# Minibinder variants against a Nostocales C-type lysozyme inhibitor domain-containing protein

The target was a C-type lysozyme inhibitor domain-containing protein from Nostocales.

Target sequence: MKFHKLLMTTTAIVSTFGLWNIDSTPVVAQSAHPLVCDWVQTTTPATNRIAFQRNNTVTILYALGKYDTYKWAAPNSSSGTVNLTNGIRWINSSISSFPPNRNERYALDKNSILSFLGKQYRCKK

Starting binder sequence: MLEELKMLIKIVKKGETEEIQKFFAGAIVDYFVEAFVLKEGLSKEEAYKKLLKVLKEVKEKLLDPKDEGMNKAYDLIIDYLEREFKKFLKEEAQ

In silico complex, binder last:
Amino acid sequence: MKFHKLLMTTTAIVSTFGLWNIDSTPVVAQSAHPLVCDWVQTTTPATNRIAFQRNNTVTILYALGKYDTYKWAAPNSSSGTVNLTNGIRWINSSISSFPPNRNERYALDKNSILSFLGKQYRCKK
Amino acid sequence: MLEELKMLIKIVKKGETEEIQKFFAGAIVDYFVEAFVLKEGLSKEEAYKKLLKVLKEVKEKLLDPKDEGMNKAYDLIIDYLEREFKKFLKEEAQ
């Protein structure tokens, strides 16, 4: 028996509904979340970048052509734990693997310097 | 350098949202500007000018105009680069 009809079932419906509801409701609250930014590492090299987005997607760039994508959730606070789920590792535009779910500490200081994953980042506006 | 640039612009094309595409565009611009400064000894102004010239030439001469995704990717990169170059010139004037 074949079980690969999963592709047809609910993924597109859930994705469309979830994205629409997320984007339409928390506009002001999402603009206030301290993690939402394009984060550039404060030290050289400039290849380490992180984009936390209002649609709860985060992209972690390790090098040009090597990055992870996750769904993220965190308290609306300058410090705490971010939950990263549905990880995909991309190498040269192709899926390489599916990193496990993880919980990672974050903190922003008074100068809006983000400490995350053992590195420091500045928000690029 | 040209072959690397073409490969990396495909990453911009494949971004799931325009915000992600702009994120990758910014990373590519900053990488090549730094590379021109460090590896070729250019000033930052010269690096901006050189990268802009290269991108516009490749887009005009080599890119299939019917490939809308790649044309958008080039446009996002050029737009980011032009904004960063304007910011650089404004800061130098101050």

All structures and effects on binding described here were predicted by a model, and none was measured in a laboratory.

Step 1. The swap T17R was computed to be about neutral relative to the starting design. The binder's Thr17 sat in the loop leading into helix 2, where it only grazed the target's Gln53 and Asn55. Arginine reached far enough to form a hydrogen bond with Gln53, yet the design as a whole did not improve. The cost of ordering a long, flexible side chain may have offset the new bond. The starting design remained the incumbent.

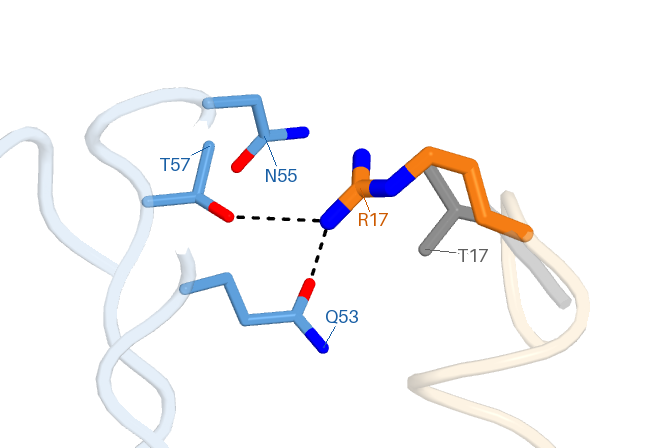
The T17R swap beside target Gln53, Asn55 and Thr57, with the old side chain in gray, the new one in orange and the target's residues in blue. In every panel, a dashed line is a polar contact in that particular model; a bond that most other predictions lack is treated as absent in the text.

Step 2. F23L, in the binder's helix 2, was expected to hurt binding. Phe23 lay across a patch of the target's strands formed by Asp38, Arg49, Ile50, Ala51, Thr59 and Leu61. With leucine there, the binder could not be placed reliably, so no new contacts could be assigned. Leucine is still hydrophobic but is smaller and has no flat ring, which suggested that this patch needed broad coverage as well as a nonpolar partner. Phe23 was kept.

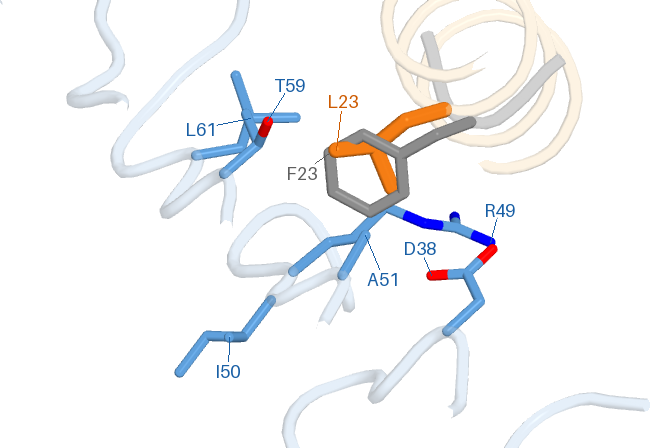
The F23L swap with target Asp38, Arg49, Ile50, Ala51, Thr59 and Leu61.

Step 3. In helix 4, E84I was computed to be unfavorable. The binder's Glu84 had formed a salt bridge with Lys124, near the target's C-terminus. Isoleucine can offer a lysine neither an opposite charge nor a side-chain hydrogen bond, so the loss of that pairing was the likely cause, although the variant's position on the target was too uncertain to show what replaced it. The swap was dropped.

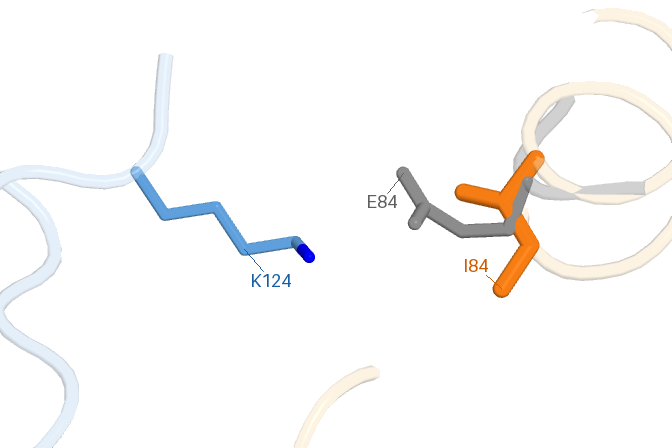
The E84I swap near target Lys124, with the variant superimposed on the earlier design's pose.

Step 4. F23E was expected to hurt severely. As with leucine, no dependable binding arrangement emerged, but the setback was larger. Glutamate removed the ring that had covered the target's Ile50, Ala51 and Leu61, and in the original arrangement it would have put a negative charge close to the target's Asp38. Partial burial of that charge and repulsion between the acids could both have contributed, and the nearby target Arg49 apparently did not compensate. The incumbent was unchanged.

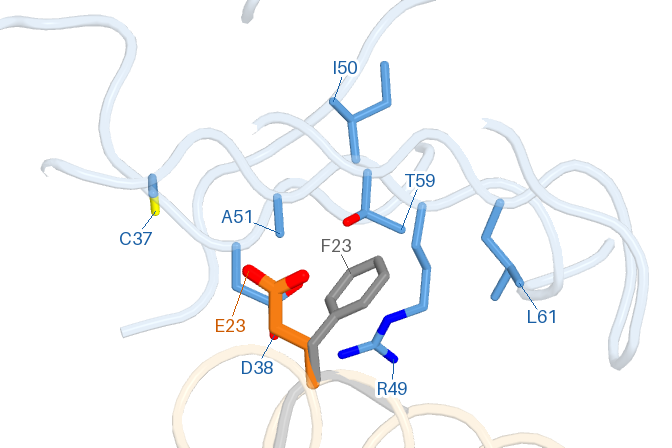
The F23E swap, overlaid on the earlier design's pose, among target Cys37, Asp38, Arg49, Ile50, Ala51, Thr59 and Leu61.

Step 5. Back in the loop, T17N was computed to be strongly favorable. Where threonine had only brushed the target, Asn17 formed a hydrogen bond with its Gln53. Farther along the binder, Glu34 gained a hydrogen bond to the backbone of the target's Ala46. Arginine had also bonded to Gln53 without benefit, so that bond alone did not explain the gain. Asparagine is short and tolerates backbone shapes that threonine disfavors, and it may have let the loop and helix 2 settle better on the target. This variant became the incumbent.

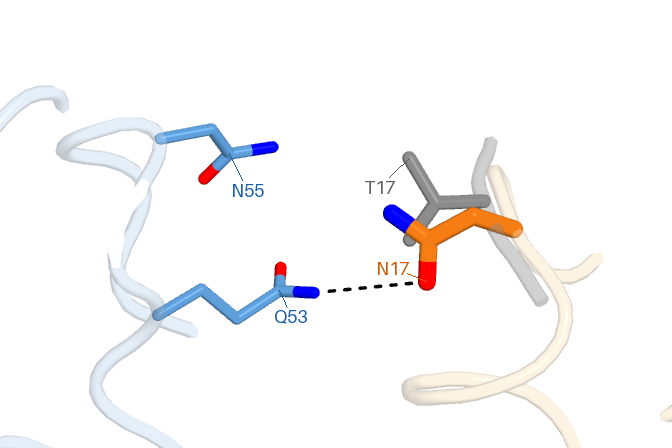
The T17N swap beside target Gln53 and Asn55.

Step 6. Y31L, made on the design that now carried Asn17, was computed to be highly unfavorable. The binder's Tyr31, in helix 2, rested against Leu64 in a target loop, and leucine did the same. The visible difference lay elsewhere, in the loss of the hydrogen bond from binder Glu34 to the backbone of target Ala46. Leucine's shape may have nudged this part of the helix out of place, but the contact at position 31 did not itself explain so large a drop. The swap was not retained.

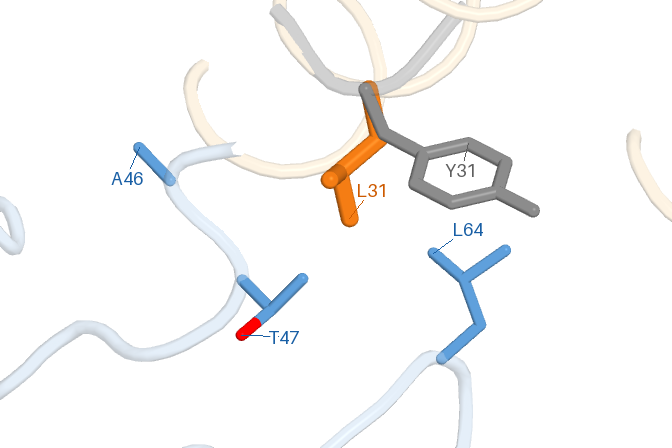
The Y31L swap with target Ala46, Thr47 and Leu64.

Step 7. I28T was expected neither to help nor to hurt appreciably. Ile28, about a turn before Tyr31 in the binder's helix 2, also leaned on the target's Leu64, and the smaller, more polar threonine kept only a glancing contact. Since the binder's Leu8 and Tyr31 met the same leucine, the contribution of Ile28 was probably dispensable. With nothing gained, the incumbent kept its isoleucine.

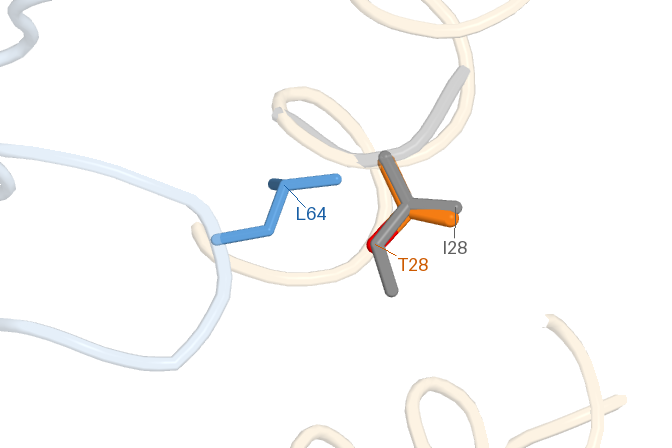
The I28T swap next to target Leu64, with the old binder superimposed on the new pose.

Step 8. The charge reversal E82K made essentially no difference to predicted binding. Neither glutamate nor lysine at this helix 4 position made a lasting contact with the target. The contrast with the binder's Glu84 suggested that an acid on this helix mattered when it had a specific partner, and that a modest change in overall charge mattered little. Glu82 stayed.

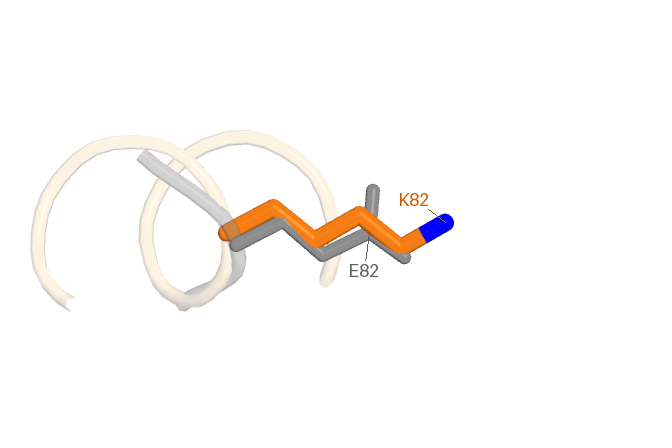
The E82K swap, with no target residue near enough to be drawn.

Step 9. With N17H, binding was expected to be badly hurt. Histidine gave up the hydrogen bond to the target's Gln53 and only skimmed its Asn55. The losses spread beyond the loop: the binder's Glu19 and Ile20 no longer lay against Gln53, and its Glu34 lost contact with the target's Pro45. Histidine can form hydrogen bonds, but its bulkier, rigid ring apparently could not take the place of the small amide without disturbing helix 2. Asn17 was retained.

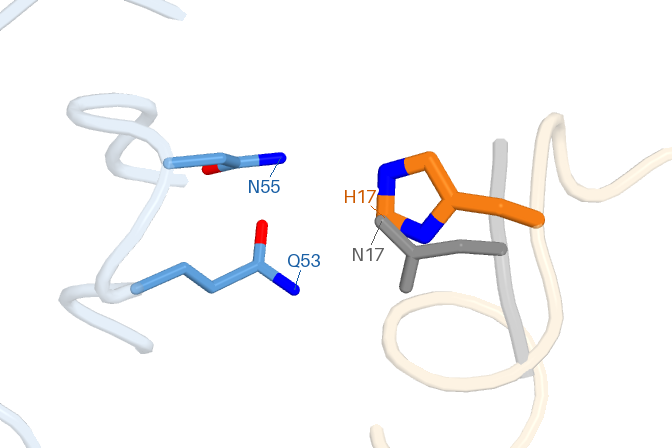
The N17H swap beside target Gln53 and Asn55.

Step 10. F32D was computed to be unfavorable. Phe32, in the binder's helix 2, had only a marginal contact with the target's Leu64, and aspartate had no persistent contact at all, yet the whole binder shifted on the target. Binder Glu4 moved against Leu64, the backbone of binder Gly26 formed a hydrogen bond with target Arg49, and binder Tyr31 bonded to the backbone of target Thr47. In exchange, the binder's Leu8, Lys14 and Glu19 parted from the target's Leu64, Ser93 and Gln53, respectively. The phenylalanine may have supported the binder's own helical packing, a role for which a short, charged side chain is poorly suited. The incumbent stood.

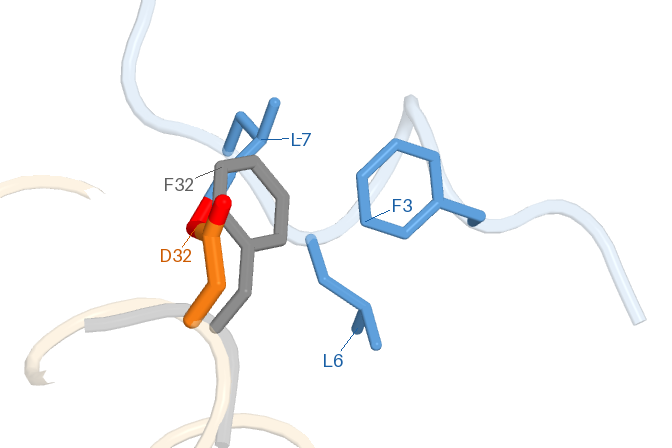
The F32D swap with target Phe3, Leu6 and Leu7, the old binder being overlaid on the new pose.

Step 11. F24L was expected to help. The binder's Phe24, in helix 2, had contacted Thr59, Leu61 and Tyr67 on the target's strands, and leucine kept only Tyr67. Binder Ile20 also came away from target Gln53, while Leu38, toward the far end of helix 2, gained a contact with the target's Pro45. The prediction thus improved even as position 24 touched less of the target. One reading was that the smaller side chain let the helix lie more comfortably along its length. Leu24 joined Asn17 in the new incumbent.

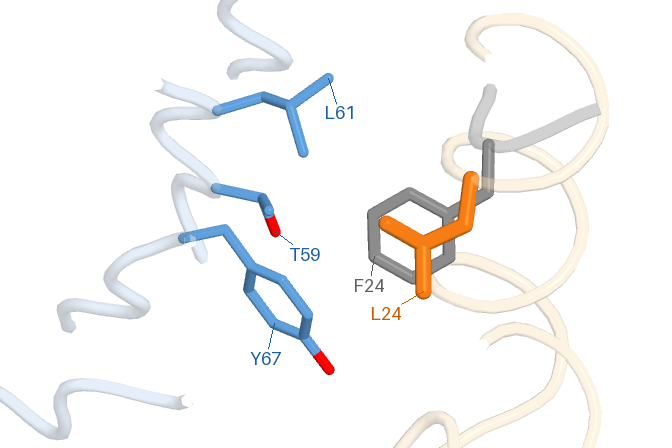
The F24L swap with target Thr59, Leu61 and Tyr67.

Step 12. Near the start of helix 2, E19S was computed to be roughly neutral. The binder's Glu19 had lain alongside the target's Gln53, which the shorter serine scarcely reached. The glutamate had formed no salt bridge with the target, and its side-chain contact seemed to be worth little. The swap was not carried forward.

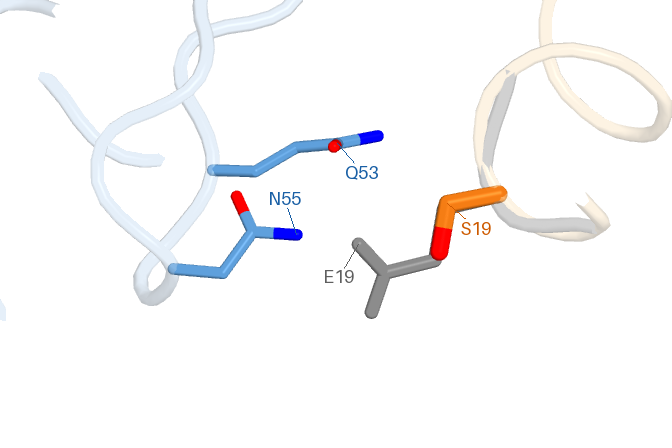
The E19S swap beside target Gln53 and Asn55.

Step 13. The loop swap E16N was expected to hurt. The binder's Glu16 had made only faint contact with the target's Thr69 and Trp90, whereas asparagine settled against Trp90. Binder Ile11 also gained a contact with target Asn92 and a backbone hydrogen bond to target Ser93. However, binder Lys14 left Ser93, binder Ile28 left target Leu64, and the hydrogen bond from binder Glu34 to the backbone of target Ala46 disappeared. A closer fit around the loop appeared to have come at the expense of helix 2, and the incumbent kept Glu16.

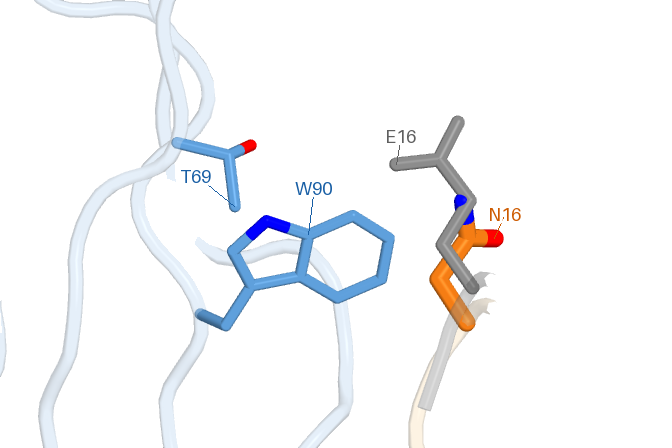
The E16N swap near target Thr69 and Trp90.

Step 14. F23W was computed to be unfavorable. Tryptophan preserved the contacts with the target's Arg49, Ile50, Ala51, Thr59 and Leu61, and it formed a hydrogen bond with Asp38, which phenylalanine had simply rested against. Elsewhere, the binder's Ile11, Glu16 and Tyr31 picked up contacts with the target's Asn92, Trp90 and Pro45, respectively, while binder Ile28 lost target Leu64. These contacts did not readily explain the result. Taken with the leucine variant, it suggested a site matched to phenylalanine in size and shape, and Phe23 stayed.

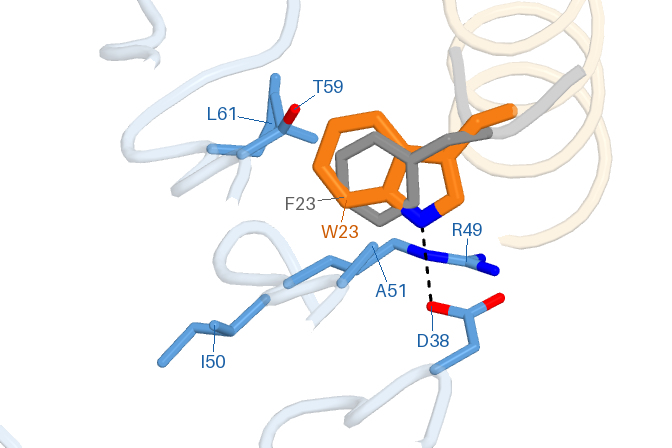
The F23W swap among target Asp38, Arg49, Ile50, Ala51, Thr59 and Leu61.

Step 15. In the middle of helix 2, D30G was expected to hurt greatly. The binder's Asp30 had formed salt bridges with the target's Arg49 and Lys124, and glycine was left with just a slight touch on the target's Ala46. The binder's Ala27, Ile28 and Leu38 also lost their contacts with the target's Arg49, Leu64 and Thr44, respectively. New contacts of binder Glu16 with target Trp90 and of binder Tyr31 with target Thr47 did not make up for this. Removing the charge was the likeliest cause, though glycine also tends to destabilize helices, and this swap could not separate the two effects. Asp30 was kept.

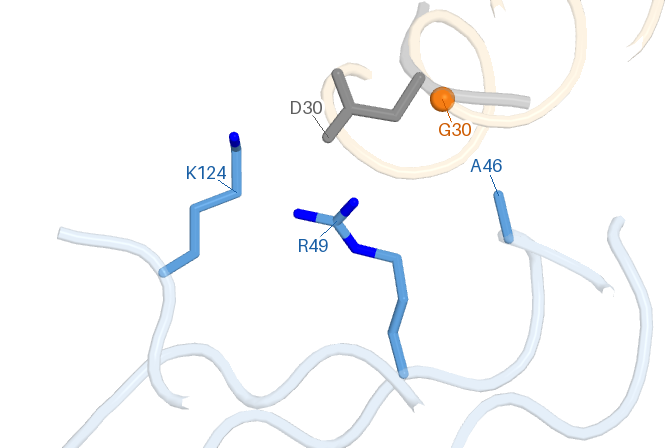
The D30G swap with target Ala46, Arg49 and Lys124.

Step 16. Y31T was computed to be favorable. Threonine maintained the contact with the target's Leu64, the binder's Phe32 closed in on that same leucine, and binder Glu16 came to rest against target Trp90. Tyrosine, leucine and threonine at position 31 all touched Leu64, so that contact could not account for their different outcomes. The compact threonine may have left room for its neighbors in a way that the larger two did not. Leucine had been tried before F24L was adopted, however, so the comparison was imperfect. This variant became the incumbent.

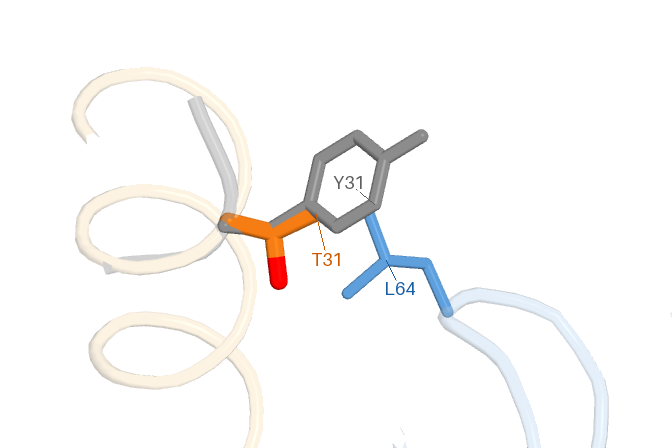
The Y31T swap next to target Leu64.

The best design overall carried T17N, F24L and Y31T. Its interface was modelled with confidence, and it was computed to be far more favorable than the start.

Final binder sequence: MLEELKMLIKIVKKGENEEIQKFLAGAIVDTFVEAFVLKEGLSKEEAYKKLLKVLKEVKEKLLDPKDEGMNKAYDLIIDYLEREFKKFLKEEAQ

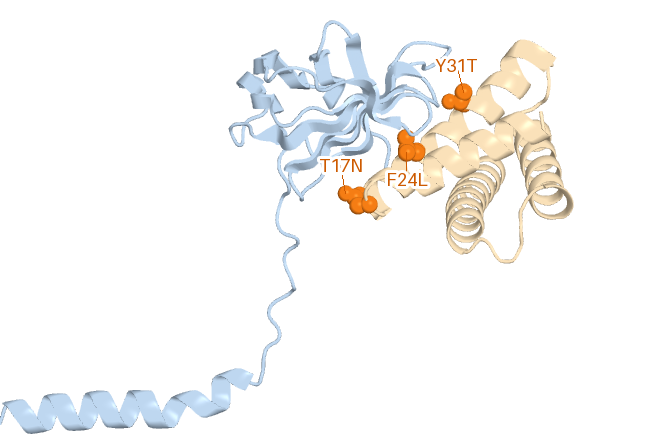
The whole final complex, with the target in pale blue, the binder in pale orange and the side chains that differ from the start as orange spheres.

The predictions favored a binder that laid helix 2 across the target with an aromatic anchor and well-placed acids. The anchor was Phe23, on the strand patch running from the target's Asp38 and Arg49 to Thr59 and Leu61, where a smaller, a larger and a charged replacement all fared worse. The acids were Asp30, paired with the target's Arg49 and Lys124, and Glu84 of helix 4, also paired with Lys124. Binder Tyr80 bonded to that lysine too, and binder Glu34 and Leu38 met the target loop from Thr44 to Ala46, but these positions were never varied.

Around that core, the predictions preferred compact side chains of particular shapes: asparagine at binder position 17, leucine at 24 against the target's Tyr67, and threonine at 31 against its Leu64. The value of Asn17 may have lain in shaping the loop, since in the final model the hydrogen bond to target Gln53 came from the backbone of binder Glu19. Binder positions 19, 28 and 82 each tolerated the one swap tried there. The predictions argued against removing either paired acid, and against asparagine at 16, histidine at 17, leucine at 31 and aspartate in place of Phe32. Added contacts alone were a poor guide, and the favored swaps were accompanied by new contacts farther along helix 2 while Phe23 and the paired acids were left in place.